The target is a 4-vinyl reductase (4VR) domain-containing protein from Halobacteria, and the sequence used here may be just one domain of it.

Target sequence: MSKLNPYEEGVEAKGAAVLSFINGVPAPFRDKARTVLASHGIEDIEPDSWYSQQSYLNAFEHVVEEMGDATLQEIAKSTPENAEWPPDVETPAEALDSIDDAYHMNHRGGDIGYYEVEEHDDRTVIMECKTPYPCDYDKALVKRTAELFSDEVIQLTEVGDQCRADGGEQCRYEVTW

The site is mostly helical, with a nonpolar patch beside a more charged surface. The binder is a 79-residue minibinder.

Starting sequence: DFENFLEIFALYKKAIEEEPTEDFYEEVSEDMSEYKEEFLEELEKEGESDEILEKTVAVYEKYLEKMKAIIELYQELNQ

Computed backbone of the complex, before any changes:
């Protein structure tokens, strides 16, 4: 996994997001994940408190290096599974449209990129993702978000030019159901 | 996918190898059971064959057996 760097110095992540990260780690390893977070300066995590995004990205990277890509995907799924969804969000497209606002609510202090819906029709959404988080995290987050609002199988395919992990500026995903 | 399922189950086994106690086994096996059920639900939603569902359950049972054997060996060696 590539080195994770914030887009802007001084950005902070909300404690609720850090707790969601911990809750996505397999239960027997959650105490180890907390220890890794502490080794990067994130301790006594409260949902409404704020923590350095650089510290969080360092810890994020460390946990994934130790526990592997399957754990990364479980961490990514935890975010939408544990989110409080507004009752008027009923479809995959509506849920995907709401990711960017939730993302910005859980960060402050500068540029954090985005999760934008660029176009959609009845059964298709095109997402553009530009964040300091791993591409595989964003991919799993987007797919799981759509899955929670569909009885049908969600398919996610990378489209367009190279994704961020491959040297591109952003990633583009076609989500279909 | 099945590769991720195996990777996660390897982590559960590793947890027991690092703390081979009955109390921890009960905790870990509860989490494993929940993970397996969620994975089976995804496979069923995707229309996977009964063969794949049966293989998933068989792998789950095999890992529980391996983990219990580790605990029994540890207890024997500490008598």
């Amino acid at each position: 996994m590539s080195k994770l760097n914030p887009y802007e110095e001084g950005v902070e992540a909300k404690g609720a997001a850090v707790l969601s990260f911990i809750n996505g780690v397999p239960a027997p390893f959650r105490d180890k994940a907390r220890t890794v977070l502490a080794s990067h300066g994130i301790e006594d995590i409260e949902p409404d408190s704020w923590y350095s995004q650089q510290s969080y990205l360092n810890a994020f990277e460390h946990v994934v290096e130790e526990m592997g890509d399957a754990t990364l995907q479980e961490i990514a799924k935890s975010t939408p599974e544990n989110a409080e969804w507004p009752p008027d969000v009923e479809t995959p497209a509506e849920a995907l449209d709401s990711i960017d606002d939730a993302y910005h609510m859980n960060h402050r202090g500068g540029d954090i990129g985005y999760y934008e819906v660029e176009e959609h029709d009845d059964r298709t959404v095109i997402m553009e993702c530009k964040t300091p988080y791993p591409c595989d995290y964003d991919k799993a987050l987007v797919k799981r978000t759509a899955e929670l609002f569909s009885d049908e199988v969600i398919q996610l395919t990378e489209v367009g030019d190279q994704c961020r992990a491959d040297g591109g500026e952003q990633c583009r995903y076609e989500v279909t159901w | 996918d099945f590769e991720n399922f195996l990777e996660i189950f390897a982590l559960y086994k590793k947890a027991i190898e690092e703390e081979p106690t009955e109390d921890f086994y009960e905790e870990v096996s509860e989490d494993m059971s929940e993970y397996k059920e969620e994975f089976l639900e995804e496979l069923e939603k995707e229309g996977e064959s009964d063969e794949i569902l049966e293989k998933t359950v068989a792998v789950y049972e095999k890992y529980l057996e391996k983990m219990k054997a580790i605990i029994e060996l540890y207890q024997e060696l500490n008598q």

At the outset, binder helix 1 lies against target Pro28, Phe29 and Ala70. Helix 2 also covers target Pro28, then runs past Glu74 and Lys77 to the target loop around Ser150 and Val153. All structures, and all verdicts on whether a mutation helps, harms or preserves binding, are computed rather than measured. Each mutant is made from the best design so far, called the baseline, and compared with it.

## Mutant 1: L11M

With L11M, the modelled interface is essentially unchanged. In binder helix 1, Leu11 rests on target Phe29, and methionine keeps that contact while also reaching target Met67. Either nonpolar side chain seems to suit the patch, and leucine stays.

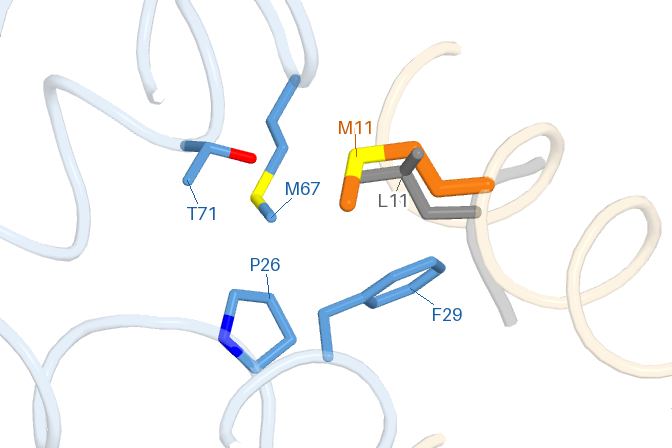
L11M with target Pro26, Phe29, Met67 and Thr71, showing the old side chain in gray, the new one in orange and target residues in blue. Here and below, any dashes link polar atoms that lie close in one sampled model; the text counts only contacts that most of the models share.

## Mutant 2: Y12W

Y12W makes the modelled interface deteriorate sharply. Binder Tyr12, on helix 1, lies against target Pro28, whereas the tryptophan mutant cannot be placed reliably. The larger ring may not fit, though there are no dependable contacts to confirm this.

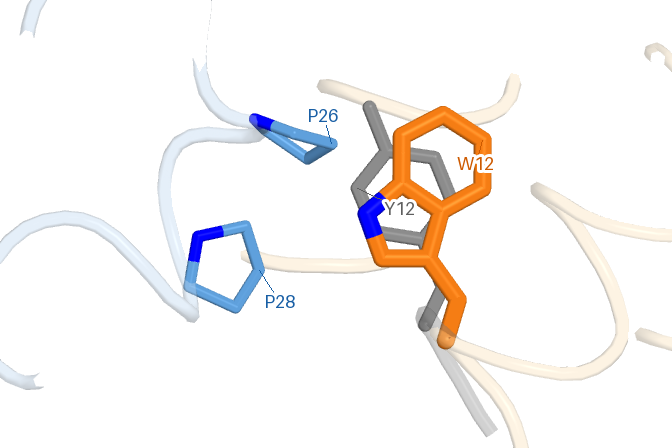
Y12W beside target Pro26 and Pro28.

## Mutant 3: E7L

After E7L, the modelled interface deteriorates severely. Binder Glu7 meets target Ala70 from helix 1, and with leucine the binding arrangement becomes uncertain. A polar tip may be needed here to help position the helix.

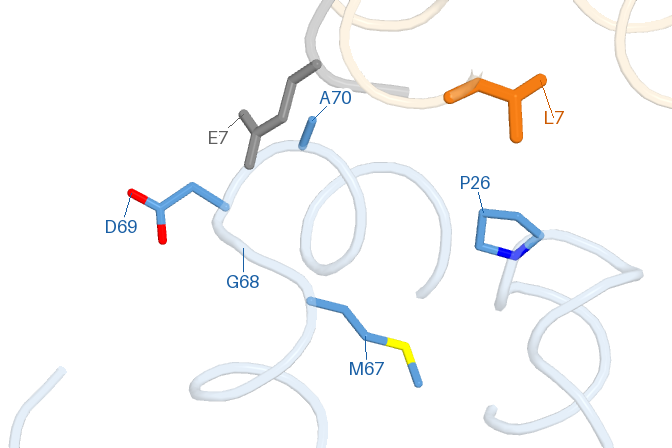
E7L, laid onto the baseline's pose, near target Gly68, Asp69 and Ala70.

## Mutant 4: F24M

F24M leaves the modelled interface about level, so phenylalanine remains. Binder Phe24, on helix 2, sits against target Pro28, which methionine only grazes. Binder Asp31 gains a hydrogen bond to the backbone of target Ala27, perhaps offsetting the looser packing.

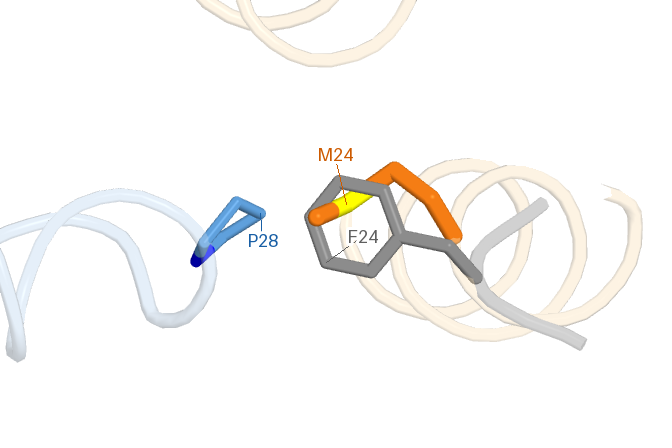
F24M next to target Pro28.

## Mutant 5: I8M

With I8M, the modelled interface improves, and this mutant becomes the baseline. On helix 1, binder Ile8 touches target Ala70, while methionine spans both Ala70 and Pro26. Its flexible, unbranched chain probably follows this surface better. The gain comes even though binder Asn4 loses its hydrogen bond to target Gln73, binder Tyr12 leaves target Pro28, and binder Glu38 nears the similarly charged target Glu74.

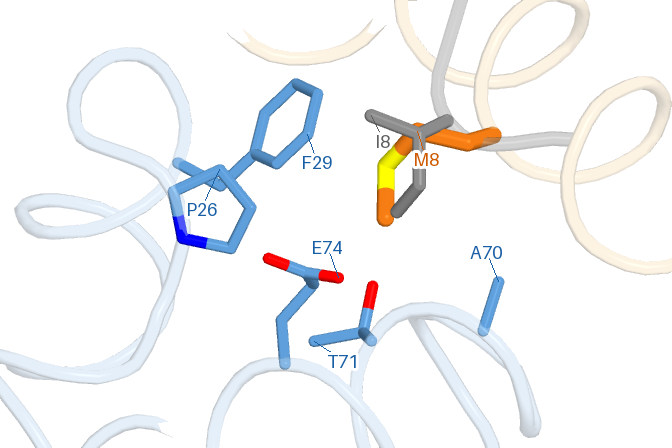
I8M among target Pro26, Phe29, Ala70, Thr71 and Glu74.

## Mutant 6: Y12F

Y12F causes the modelled interface to deteriorate. Binder Tyr12 now rests on target Phe29, and phenylalanine does the same. The tyrosine hydroxyl appears to matter, but the contacts do not show why.

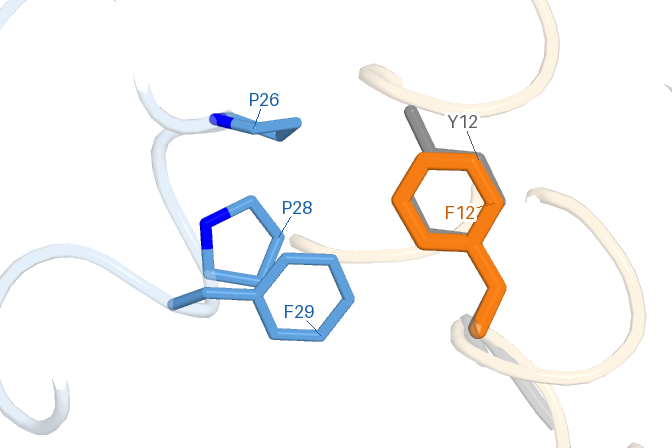
Y12F with target Pro26, Pro28 and Phe29.

## Mutant 7: D31M

Under D31M, the modelled interface deteriorates greatly. Binder Asp31, on helix 2, touches target Pro28, and methionine adds target Ala27. Extra contact does not ensure a better fit, and this position may prefer a short or polar side chain.

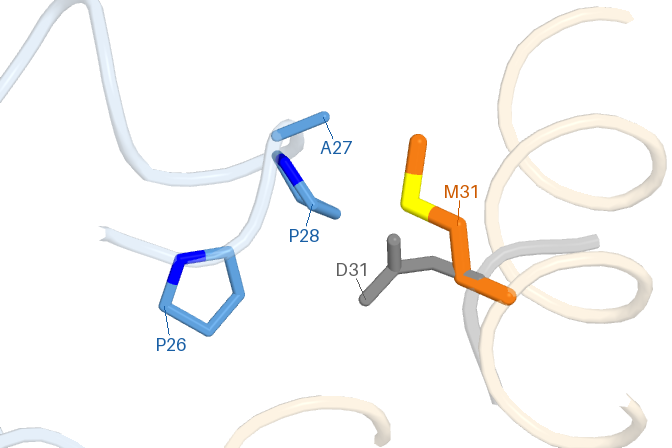
D31M alongside target Pro26, Ala27 and Pro28.

## Mutant 8: Y35I

Y35I brings a steep deterioration in the modelled interface. Binder Tyr35 extends from helix 2 to target Glu74, but isoleucine makes no lasting contact. The salt bridge from binder Glu42 to target Lys77 also disappears, although binder Tyr12 regains target Pro28. A short, branched hydrocarbon seems poorly suited to engaging this charged surface.

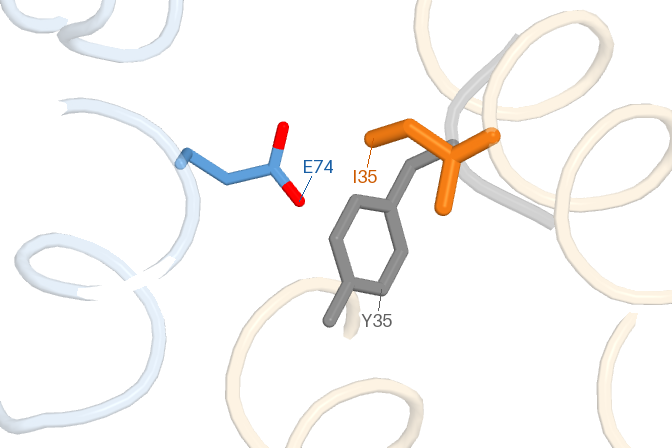
Y35I near target Glu74.

## Mutant 9: M8Y and E27L

When M8Y and E27L are combined, the modelled interface deteriorates sharply. Binder Tyr8 keeps methionine's contacts with target Pro26 and Ala70 and adds Glu74. On helix 2, binder Leu27 touches target Pro28 as glutamate does. Binder Asn4 recovers its hydrogen bond to target Gln73, while binder Glu7 loses one to the backbone of target Ala70. This mutant alone cannot show which mutation is responsible.

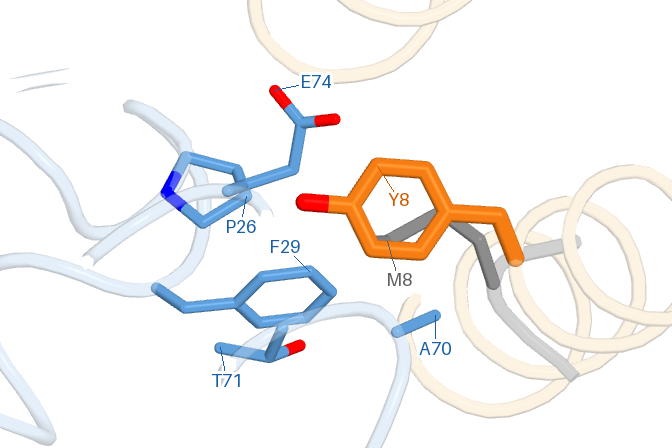
M8Y with target Pro26, Phe29, Ala70, Thr71 and Glu74.

## Mutant 10: E27L

E27L on its own improves the modelled interface and is carried forward. Where binder Glu27 touches only target Pro28, leucine covers Ala27 too, plausibly a better match for these nonpolar residues. Binder Met8 gains target Phe29 and binder Tyr12 regains target Pro28, though binder Glu42 approaches another acid, target Glu147. The result points to M8Y as the harmful part of the previous pair.

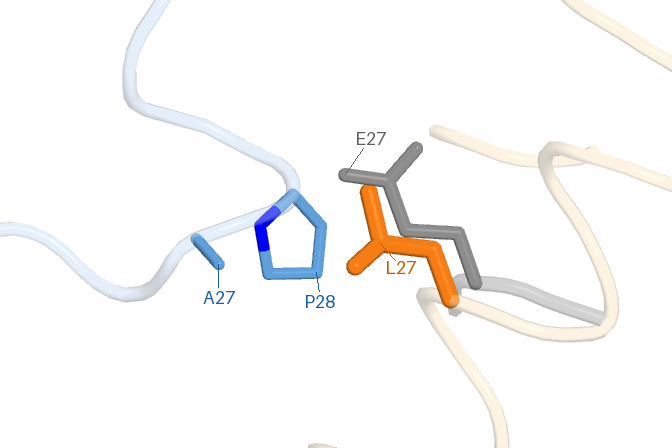
E27L beside target Ala27 and Pro28.

## Mutant 11: F39H

With F39H, the modelled interface deteriorates heavily. Neither side chain at this helix 2 position holds a contact with the target. Binder Glu38 gains a salt bridge to target Lys77 but nears the acidic target Glu81, and binder Lys45 hydrogen-bonds to the backbone of target Ser150. These shifts do not explain the loss, so binder Phe39 may instead support the binder's own fold.

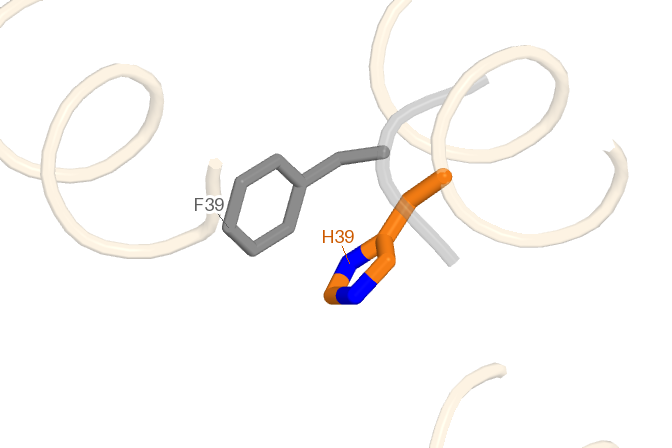
F39H, with no target residue close enough to be drawn.

## Mutant 12: V28T and Y35F

Together, V28T and Y35F make the modelled interface deteriorate. Both helix 2 positions keep their partners, with binder Thr28 on target Pro28 and binder Phe35 on target Glu74. However, binder Leu27 loses target Pro28 and binder Glu7 loses its packing against target Gly68. Gains from binder Lys45 and Glu46, at target Ser150 and Val153, do not compensate. Either a new hydroxyl beside proline or a missing one beside glutamate could be the cause.

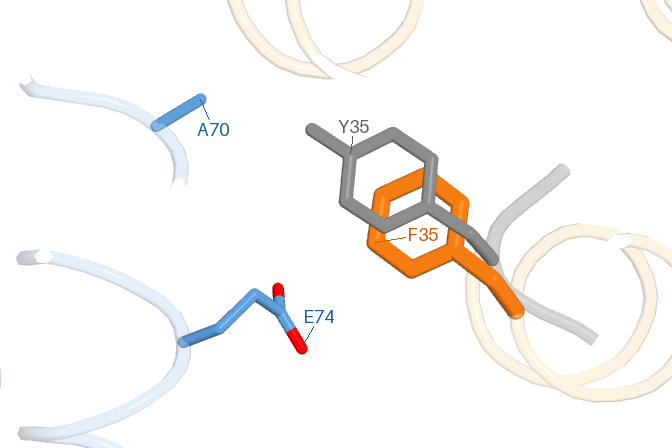
Y35F with target Ala70 and Glu74.

## Mutant 13: E46P

E46P leads to a severe deterioration of the modelled interface. Binder Glu46 only brushes target Lys143 and Val153, yet the proline mutant has no reliable placement. Proline lacks the backbone amide hydrogen used in helical bonding, so it probably disturbs helix 2.

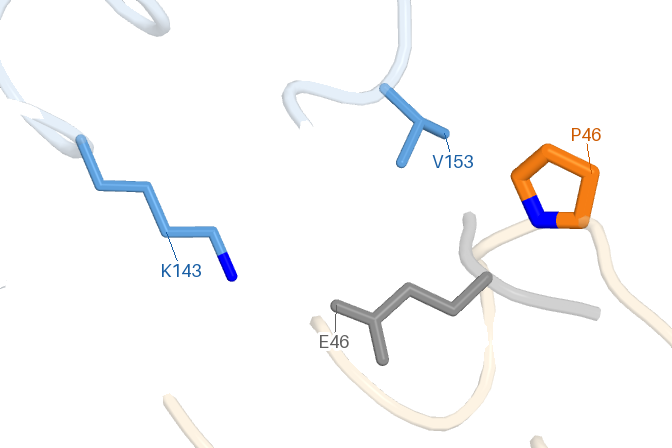
E46P, laid onto the baseline's pose, near target Lys143 and Val153.

## Mutant 14: F9M and D31S

With F9M and D31S, the modelled interface improves, and both join the baseline. Binder position 9, on helix 1, has no persistent target contact before or after, and binder Ser31 touches target Pro28 as aspartate does. Binder Met8 loses target Phe29 and binder Tyr12 loses target Pro28, so the contacts leave the gain unexplained. A small, uncharged serine may suit the proline patch, but neither mutation is tested alone.

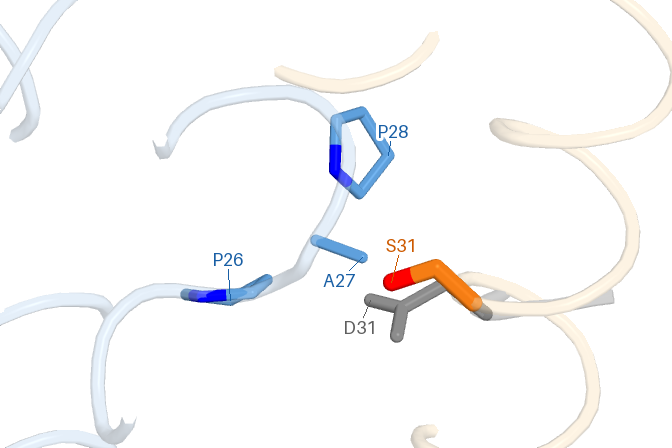
D31S alongside target Pro26, Ala27 and Pro28.

## Mutant 15: L11M and Y35N

The pair L11M and Y35N leaves the modelled interface much as it is, and neither is kept. Binder Met11 matches leucine's contacts with target Phe29 and Met67, while binder Asn35 replaces ring packing with a hydrogen bond to target Glu74. Polar contact may therefore substitute for the ring. Binder Glu7 loses its packing on target Gly68 and its backbone hydrogen bonds, perhaps balanced by binder Tyr12 reaching target Pro28 and binder Lys45 reaching target Ser150 and Asp151.

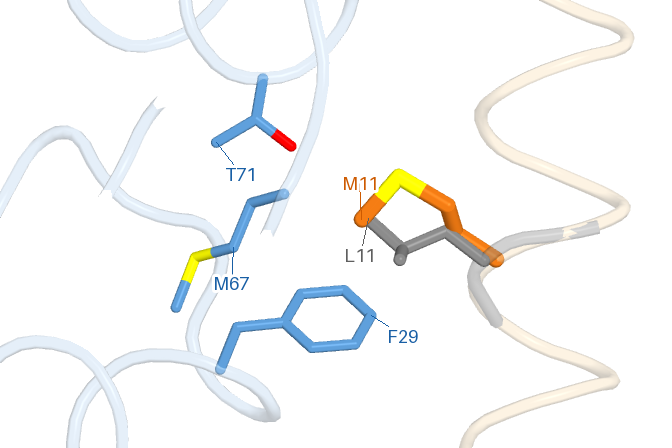
L11M with target Phe29, Met67 and Thr71.

## Mutant 16: N4G and M8Y

After N4G and M8Y, the modelled interface deteriorates. On helix 1, glycine gives up the contact between binder Asn4 and target Ala70. Binder Tyr8 keeps methionine's contact with Ala70, adds target Phe29 and Thr71, and hydrogen-bonds to the latter, while binder Glu38 pairs with target Lys77. Yet binder Glu7 loses its hold on target Gly68, Asp69 and Ala70. The ring may displace that glutamate, or glycine may loosen the helix.

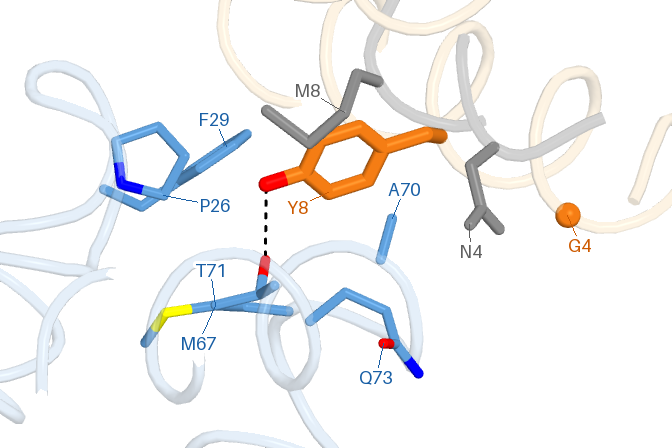
M8Y and N4G near target Phe29, Ala70, Thr71 and Gln73.

## Mutant 17: E7Q

With E7Q, the modelled interface holds steady, and glutamate stays. Like binder Glu7, glutamine lies against target Gly68 and Ala70 and hydrogen-bonds to the backbone of target Asp69 and Ala70. Taken with E7L, this suggests that hydrogen bonding matters more here than charge.

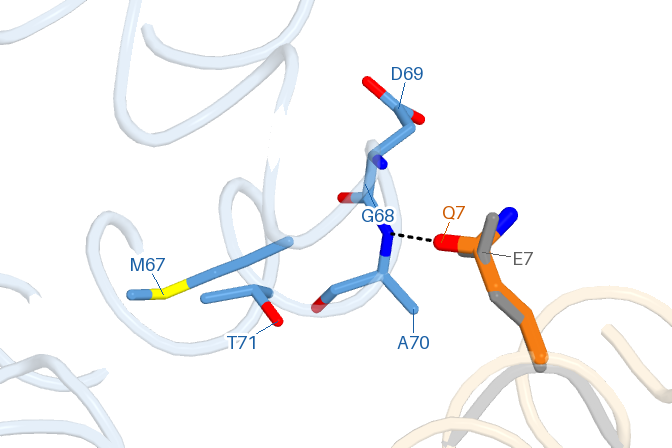
E7Q beside target Gly68, Asp69 and Ala70.

## Mutant 18: Q79N

Q79N makes no appreciable difference to the modelled interface and is not adopted. The binder's terminal residue lies in a loop, where neither amide side chain stays in contact with the target.

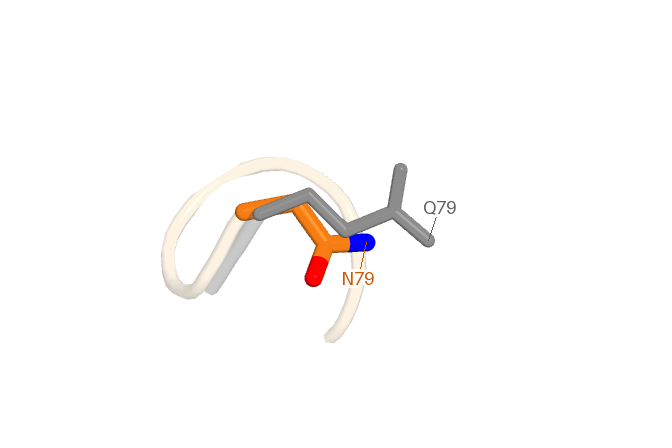
Q79N, with no target residue near enough to show.

## The overall best design

The best design is mutant 14, which carries I8M, F9M, E27L and D31S. Its modelled interface is greatly improved over the start and is predicted with confidence.

Final sequence: DFENFLEMMALYKKAIEEEPTEDFYELVSESMSEYKEEFLEELEKEGESDEILEKTVAVYEKYLEKMKAIIELYQELNQ

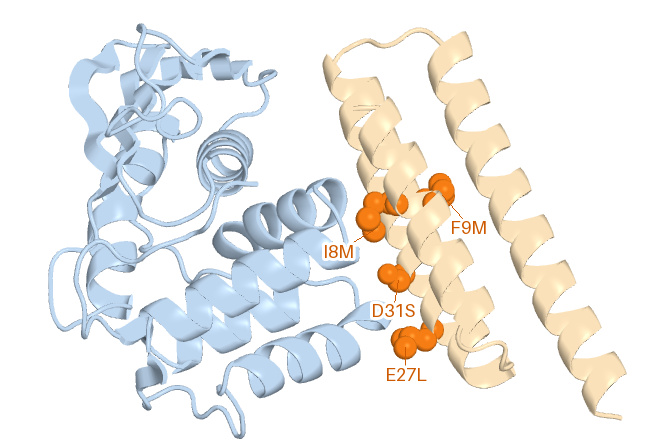
The final complex, with the target in pale blue, the binder in pale orange and side chains that differ from the start as orange spheres.

## What this target wants from a binder

The predictions favor largely nonpolar cover for target Ala27, Pro28, Phe29 and Met67. Binder Leu11, Tyr12 and Ala15 supply it from helix 1, and Phe24, Leu27 and Val28 from helix 2. Methionine is tolerated at binder positions 11 and 24, tyrosine outperforms both other aromatics tried at 12, and a small polar residue appears to suit 31.

Around target Gly68 to Ala70, they favor a hydrogen-bonding glutamate or glutamine at binder position 7 and a flexible methionine at 8. Binder position 35 seems to need a side chain that engages target Glu74 and carries a polar group, such as tyrosine or possibly asparagine. Binder Glu38 and Glu42 remain near like charges at target Glu74 and Glu147, and replacing them is untested.

In the binder, the predictions argue against leucine at 7, tyrosine at 8, methionine at 31 and isoleucine at 35. They also disfavor histidine at 39 and proline at 46, positions with little or no target contact that may matter for holding the binder in shape.